The target was an FlgD Ig-like domain-containing protein from Streptomyces, possibly a single domain of it: MALDTRNDYEPDEKPSFRMRATNTSSTHCKADFGPKAAVLTIQNDSAEVVWSSKDCPRPGQDLVLNVPAKSAISHTVEWDRTRSEPKCATPPAGRVPAGTYLVELRFPGEPVKPQSFVLKKG

The starting design was a 70-residue minibinder: SGGPLYMFDENGNLIEVTDEELDAMTLKDIHEKQNAAQKAVKDPKKRELLKEAFRAVQKRKIARMKAAAQ

Predicted starting complex, target first:
């Protein structure tokens, strides 16, 4: 499973995170892109978690897709630059400040894959 | 805690990073070093190795930051 994001984002852009599941085998497999199975976590430059896909998923957002042999599929998650809290608790209002952030993808059976990106000042 | 750690310098050369050097860098510093190194490297295979190296650096950096904050 690969994770891609742009190097930086202008103030009016939503950060996007593209996850790609590649099946190199001769048999089909399944990839779960659901917000609790392919967990995205964003941390600020103080290692504080500001958002996670598992914090407030909508019911029925499980996304288990079949990956044909020797093929790949992808799924993109957009983030609106707001904080999240576990179990859909109300987060602090407003967008997170400009700065350097780290997005991490945790997917079962794979190493954690961090990538940094910058939210530019307005 | 995991043996030697490497990144690439602004000329595209592989260099070793100690934990002391890593502790002295911010996430912003690491991000900027990756950008500079990527500008110096055009070979697709070397660019992929560069990305993997910086992912390992970022992983250890955040782990050390979390350990220090506990």
């Amino acid at each position: 499973m690969a994770l891609d994001t742009r190097n930086d984002y202008e103030p009016d852009e939503k950060p996007s995170f593209r996850m790609r599941a590649t099946n190199t085998s001769s048999t089909h497999c399944k990839a779960d892109f659901g917000p609790k199975a392919a967990v995205l976590t964003i941390q600020n430059d103080s290692a504080e978690v500001v958002w996670s896909s598992k914090d407030c998923p909508r019911p029925g957002q499980d996304l288990v897709l079949n990956v044909p042999a020797k093929s790949a599929i992808s799924h993109t998650v957009e983030w609106d630059r707001t904080r999240s809290e576990p179990k859909c608790a109300t987060p602090p209002a407003g967008r997170v400040p400009a700065g350097t952030y780290l997005v991490e993808l945790r997917f079962p059976g794979e190493p954690v894959k961090p990538q940094s990106f910058v939210l530019k000042k307005g | 805690s995991g043996g030697p750690l490497y990144m690439f310098d602004e000329n595209g050369n592989l260099i070793e990073v100690t934990d002391e050097e890593l502790d002295a860098m911010t996430l912003k510093d690491i991000h900027e070093k990756q950008n500079a190194a990527q500008k110096a490297v055009k070979d697709p295979k070397k660019r992929e190795l560069l990305k993997e190296a910086f992912r390992a650096v970022q992983k250890r950096k955040i782990a050390r930051m979390k350990a220090a904050a506990q």

The site lay mainly on target strands, which contributed Leu3, Asp4, Arg20, Gln43, Thr100, Leu102, Glu104 and the run from Lys113 to Val118. Loops supplied Asn7, Val112 and the stretch from Asn44 to Ala47. All structures were modelled, and the effects on binding are estimates that no experiment has tested.

The starting design could not be placed reliably on the target. It served as the first baseline, the design from which each candidate was made and with which it was compared.

## Candidate 1

With L27Y + K66E, predicted binding was weaker. The substitutions put an aromatic ring on binder helix 2 and reversed a charge on helix 3. Neither design had a dependable placement, so contacts could not explain the decline.

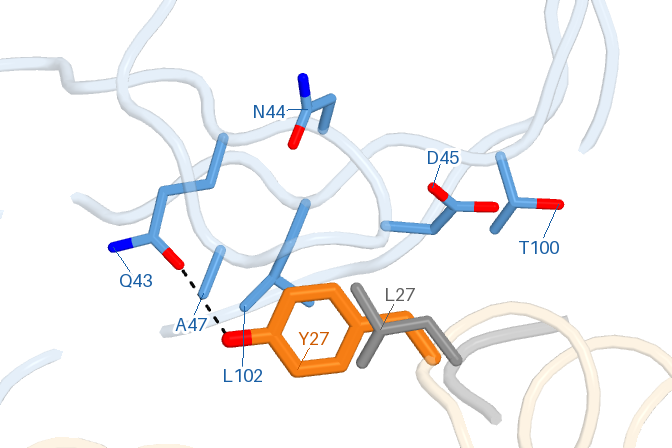
L27Y near target Asp45, Thr100 and Leu102, with the old side chain gray, the new one orange and target residues blue. Here and below, any dashes link polar atoms that lie close in one sampled model; some don't hold up in repeat predictions, and the text doesn't count them.

## Candidate 2

K59I left predicted binding essentially unchanged. A branched hydrophobic side chain replaced a flexible, charged one on helix 3, but the binder's position remained uncertain. The baseline kept Lys59.

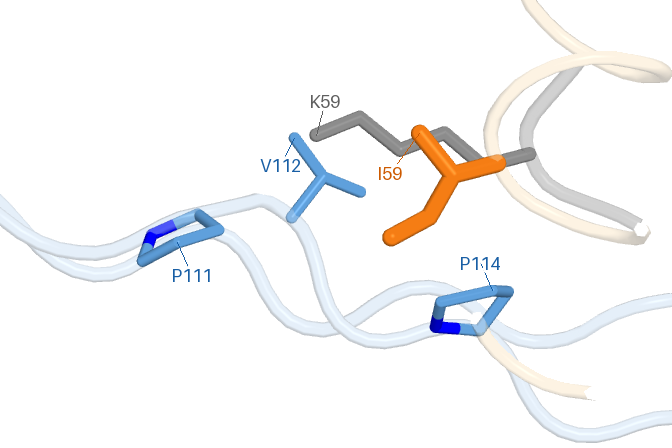
K59I near target Pro111, Val112 and Pro114.

## Candidate 3

K59H also made little difference to the modelled interaction. The histidine ring rested against target Pro114, whereas the lysine had no reliable placement. That contact brought no clear gain, and the substitution was not kept.

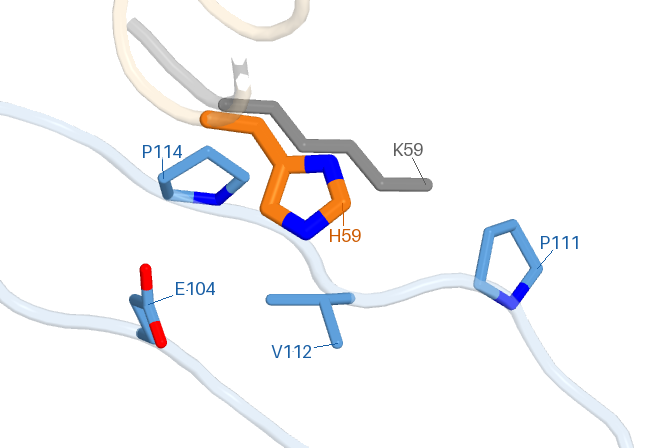
K59H with target Glu104, Val112 and Pro114.

## Candidate 4

Q34N + I62H was computed to be unfavorable. It shortened an amide side chain on helix 2 and replaced a hydrophobic residue on helix 3 with a polar ring. The binding mode stayed unresolved, and neither substitution could be singled out.

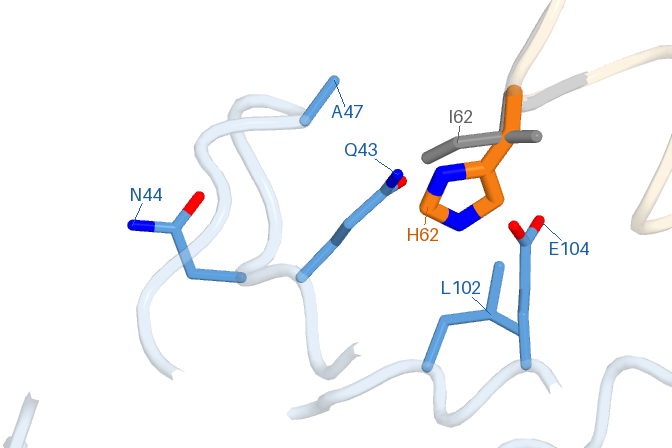
I62H near target Gln43, Ala47 and Leu102.

## Candidate 5

Predicted binding was about the same with Q34R. Arginine added length and positive charge to helix 2 without giving the binder a defined position. The baseline was retained.

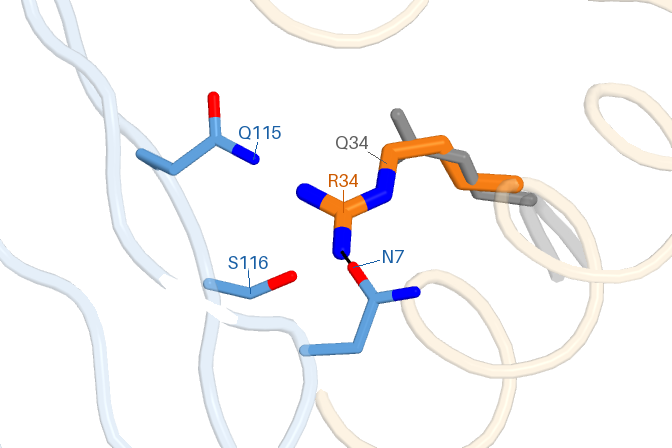
Q34R near target Asn7, Gln115 and Ser116.

## Candidate 6

R55M + M65F had no appreciable effect on predicted binding. Removing a charge and adding an aromatic ring made helix 3 more hydrophobic, yet no trustworthy interface emerged. The starting design remained the baseline.

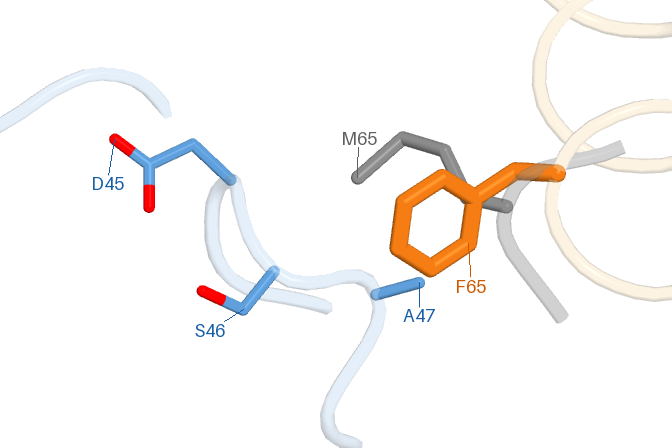
M65F near target Asp45, Ser46 and Ala47.

## Candidate 7

With K59L, the modelled interaction became much stronger. The binder now adopted a defined pose, with Leu59 on helix 3 nestled against target Val112 and Pro114. These nonpolar residues plausibly suited leucine better than charged lysine or polar histidine. Isoleucine had not helped, however, so shape probably mattered too: leucine branches farther from the backbone and is better accommodated in a helix. This candidate became the baseline.

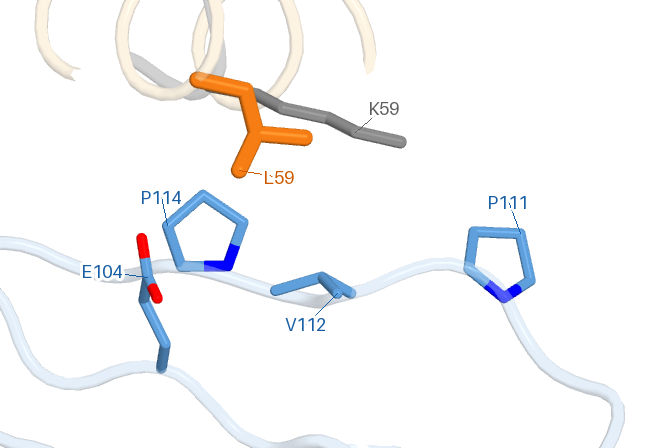
K59L with target Val112 and Pro114.

## Candidate 8

H31N + M65K greatly reduced predicted binding, and the defined pose was lost. On helix 2, His31 had hydrogen-bonded to target Ser116 and the Asn7 backbone while lying against those residues, Phe117 and Val118. On helix 3, Met65 had covered target Ser46 and Ala47. Asparagine lacks histidine's broad ring, and lysine puts a charge where methionine is nonpolar, so either could have been responsible.

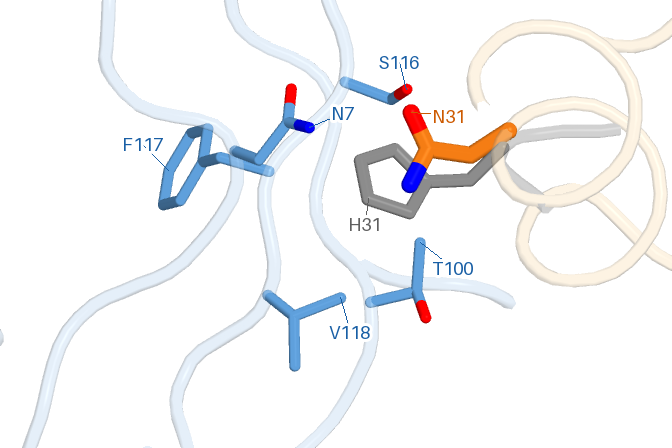
H31N laid onto the earlier design's pose, with target Asn7, Ser116, Phe117 and Val118.

## Candidate 9

K28E was computed to be strongly unfavorable. Both lysine and glutamate at this helix 2 position only grazed target Thr100, but the whole binder shifted. Binder Leu27 moved from target Asp45 to Ser116, and binder Arg55 and Gln58 lost their contacts with target Pro114 and Leu102, respectively. New hydrogen bonds from binder His31 and Asn35 to target Asn7 and Asp8 did not compensate. The local contact did not explain the shift, although the charge reversal may have been poorly tolerated near this acidic part of the target.

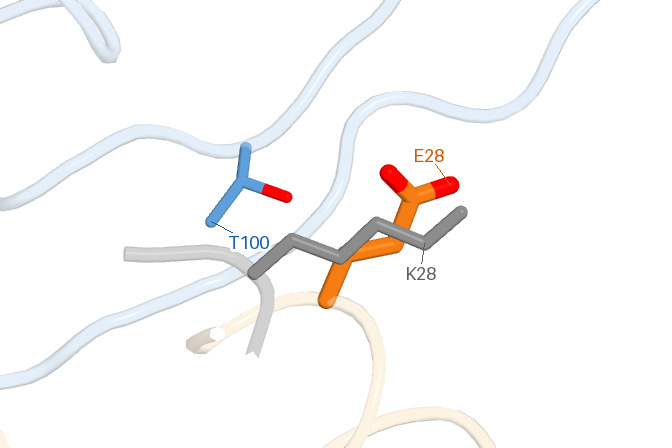
K28E beside target Thr100.

## Candidate 10

Predicted binding was far weaker with L27E. Binder Leu27 had leaned against target Asp45, whereas the glutamate variant could not be positioned with confidence. Repulsion between neighboring carboxylates and the loss of hydrophobic surface were both plausible causes.

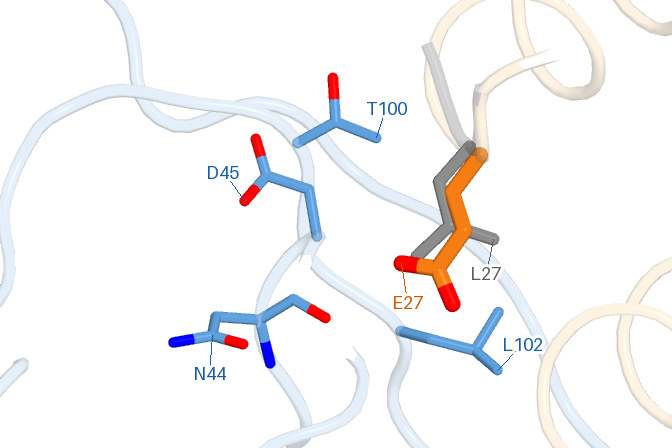
L27E laid onto the earlier design's pose, with target Asp45, Thr100 and Leu102.

## Candidate 11

L27A + H31E made the modelled interaction much weaker. The binder took up a different pose, in which neither new residue consistently reached the target. Gone were the contact of binder Leu27 with target Asp45 and the His31 network around target Asn7 and Ser116 to Val118. The cost of a smaller side chain could not be separated from that of replacing a ring with an acid.

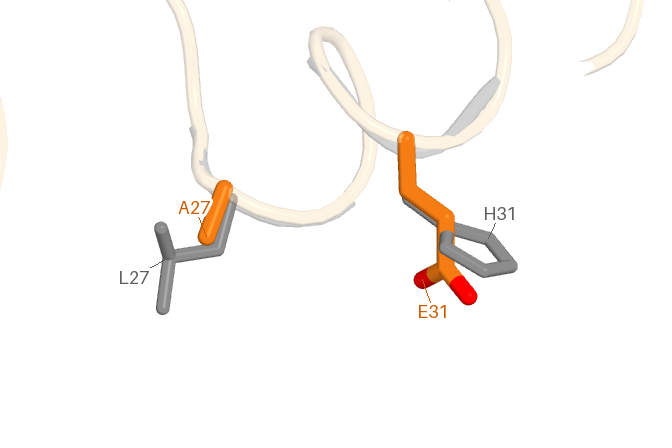
L27A + H31E, with the old binder laid onto the new pose and no target residue close enough to draw.

## Candidate 12

L27T + R55I sharply reduced predicted binding. Binder Leu27 and Arg55 had touched target Asp45 and Pro114, respectively, but the variant had no settled binding mode. Both new residues branch at the beta carbon, which tends to disfavor helices, and either might have disturbed the interface.

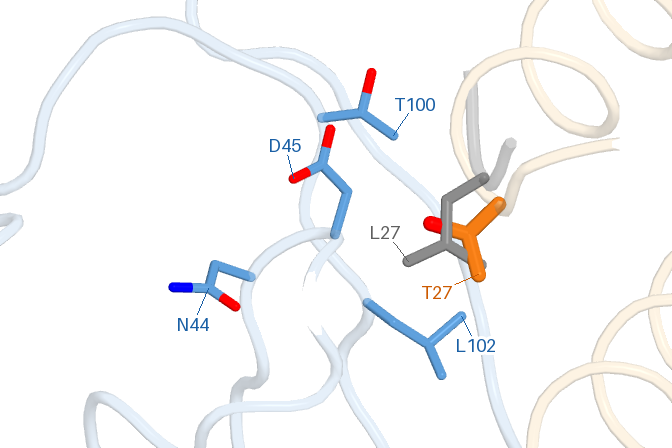
L27T near target Asp45, Thr100 and Leu102.

## Candidate 13

A56K left predicted binding virtually unchanged. Neither alanine nor lysine at this helix 3 position made lasting contact with the target, which probably explained the tolerance. Neighboring Arg55 gained a hydrogen bond to the backbone of target Val112, without evident benefit. The baseline still carried K59L alone.

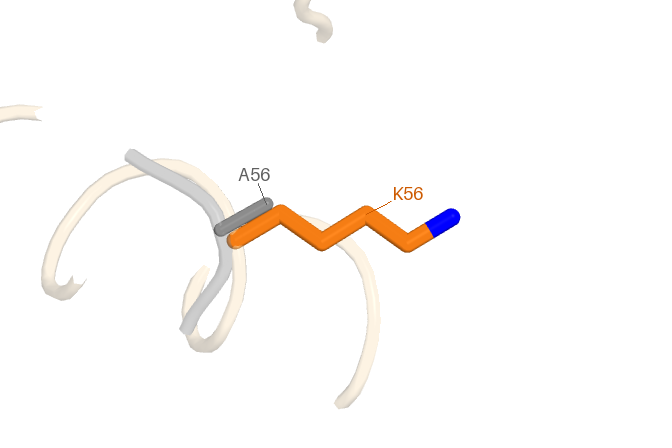
A56K, with no target residue close enough to draw.

## Candidate 14

The modelled interaction was far weaker with K66L. Binder Lys66, near the end of helix 3, had hydrogen-bonded to target Gln43 and lain against Ala47. With leucine, which is shorter and has no polar tip, the pose became uncertain. Hydrophobic character alone apparently could not replace what lysine supplied.

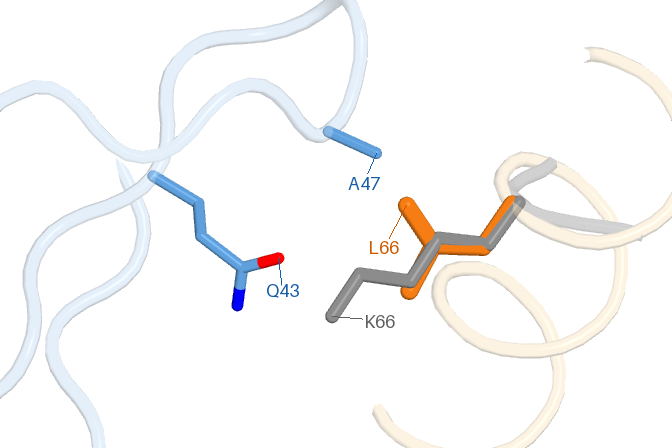
K66L laid onto the earlier design's pose, with target Gln43 and Ala47.

## Candidate 15

K66E, now tested alone, was computed to be highly unfavorable. Glutamate still hydrogen-bonded to target Gln43 but lost the contact with Ala47. Together with the leucine result, this suggested that the position needed lysine's combination of a long aliphatic stem and a polar end, and perhaps its positive charge.

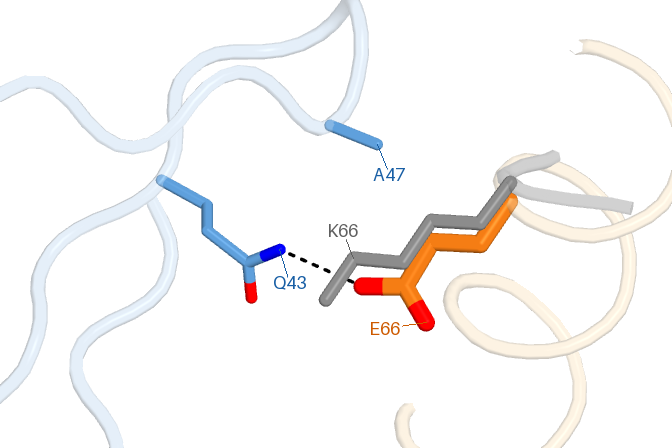
K66E with target Gln43 and Ala47.

## Candidate 16

R55Q improved predicted binding. Like arginine, Gln55 lay against target Pro114, but it also formed a hydrogen bond to that residue's backbone. The shorter, neutral amide seemed well placed to meet the exposed carbonyl while preserving the packing. Elsewhere on helix 3, Lys51 gained a hydrogen bond to the backbone of target Leu3. The new baseline carried R55Q + K59L.

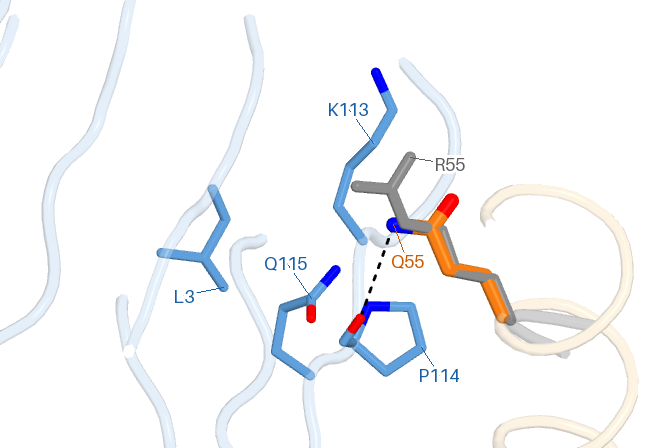
R55Q with target Leu3, Lys113, Pro114 and Gln115.

## Candidate 17

With Q55V, predicted binding was greatly reduced. Valine still touched target Pro114, but its side chain could not make the backbone hydrogen bond. Binder Lys51 also lost its hydrogen bond to target Leu3 and its salt bridge with Asp4, while binder Gln58 lost contact with Pro114. Arginine had lacked the Pro114 hydrogen bond too, so valine's short, branched shape may have added to the damage by unsettling this stretch of helix.

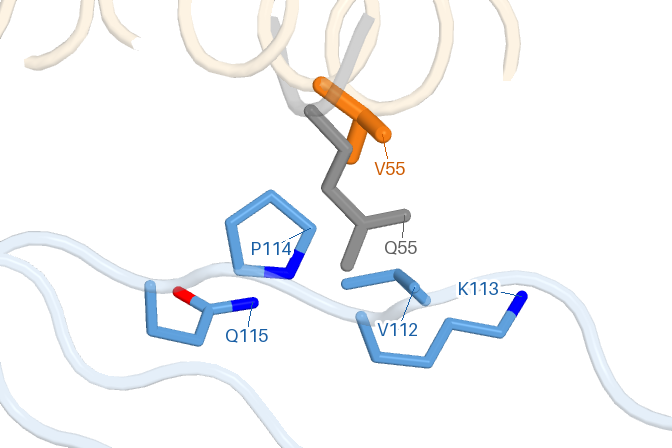
Q55V with target Lys113, Pro114 and Gln115.

## Candidate 18

K28D + L59I weakened the modelled interaction. Asp28 formed a hydrogen bond with target Thr100, which lysine had only brushed, while Ile59 kept target Pro114 but lost Val112. The result was consistent with both the earlier cost of an acid at position 28 and the preference for leucine at 59, without isolating either. Both substitutions were discarded.

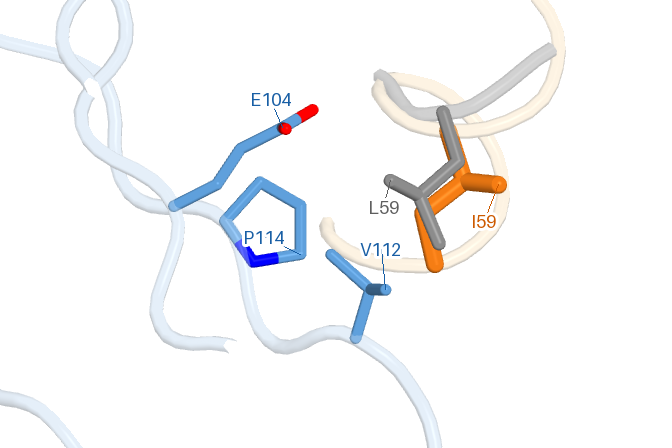
L59I with target Glu104, Val112 and Pro114.

## Candidate 19

Predicted binding was stronger with N35V + Q58L. On helix 2, Val35 made van der Waals contact with target Asn7 in place of asparagine's hydrogen bond, and binder Gln38 gained a hydrogen bond to Asn7. On helix 3, Gln58 had touched target Leu102 and Pro114 and hydrogen-bonded to Ser116. Leu58 gave up that bond but spread across Leu102, Pro114, Gln115 and Ser116. Binder Ile62 lost contact with target Gln43. Broader nonpolar packing may have outweighed the losses, although neither substitution was tested alone. Both were kept.

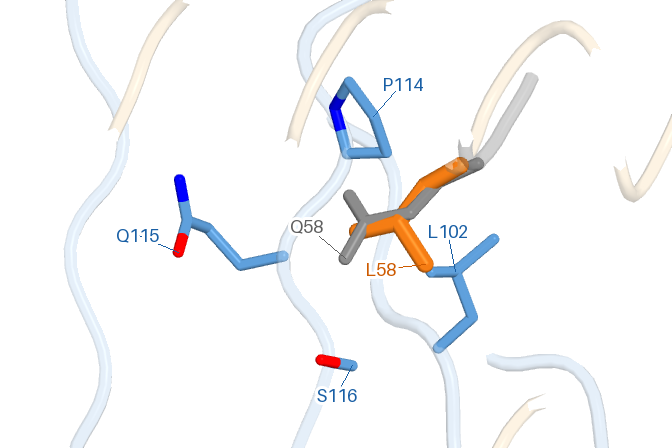
Q58L with target Leu102, Pro114, Gln115 and Ser116.

## The final design

The best design carried N35V + R55Q + Q58L + K59L. Its interface was modelled with confidence, and its predicted binding was far stronger than that of the start.

Its sequence was: SGGPLYMFDENGNLIEVTDEELDAMTLKDIHEKQVAAQKAVKDPKKRELLKEAFQAVLLRKIARMKAAAQ

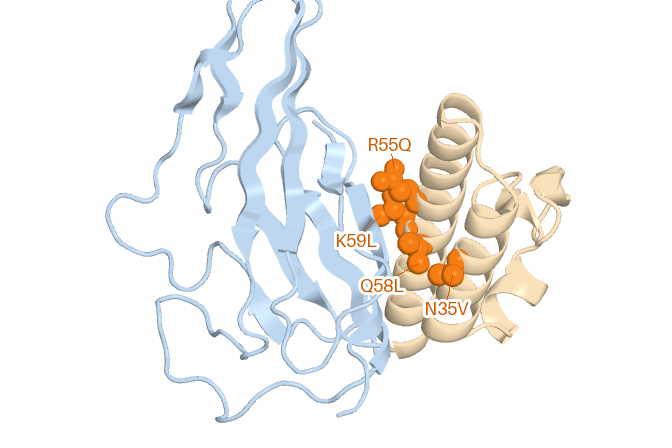
The final complex, with the target pale blue, the binder pale orange and the side chains that differ from the start as orange spheres.

## What the predictions favored

The predictions favored a hydrophobic center on binder helix 3, set against target Leu102, Val112 and Pro114. Leucine at 59 gave the largest gain, which isoleucine and histidine did not reproduce. Leu58, introduced together with Val35, extended this patch, and Ile62 and Met65 continued it toward target Ser46 and Ala47.

Long polar side chains were favored on either side. Glutamine at 55 both touched target Pro114 and bonded to its backbone. Lys66 reached target Gln43 and Ala47. Lys51 engaged target Leu3 and Asp4, although it also lay near the like charge of Arg20 and was never varied.

On helix 2, His31 combined ring packing with hydrogen bonds across target Asn7 and Ser116 to Val118, with Val35 and Gln38 also meeting Asn7. It was replaced only in double substitutions, both with much weaker predicted binding. Leu27, which finally rested against target Thr100, was likewise best retained.

The predictions argued against acidic residues at binder positions 27, 28 and 66, valine at 55 and leucine at 66. Overall, they favored well-fitted nonpolar side chains at the center, flanked by polar groups able to pack as well as hydrogen-bond.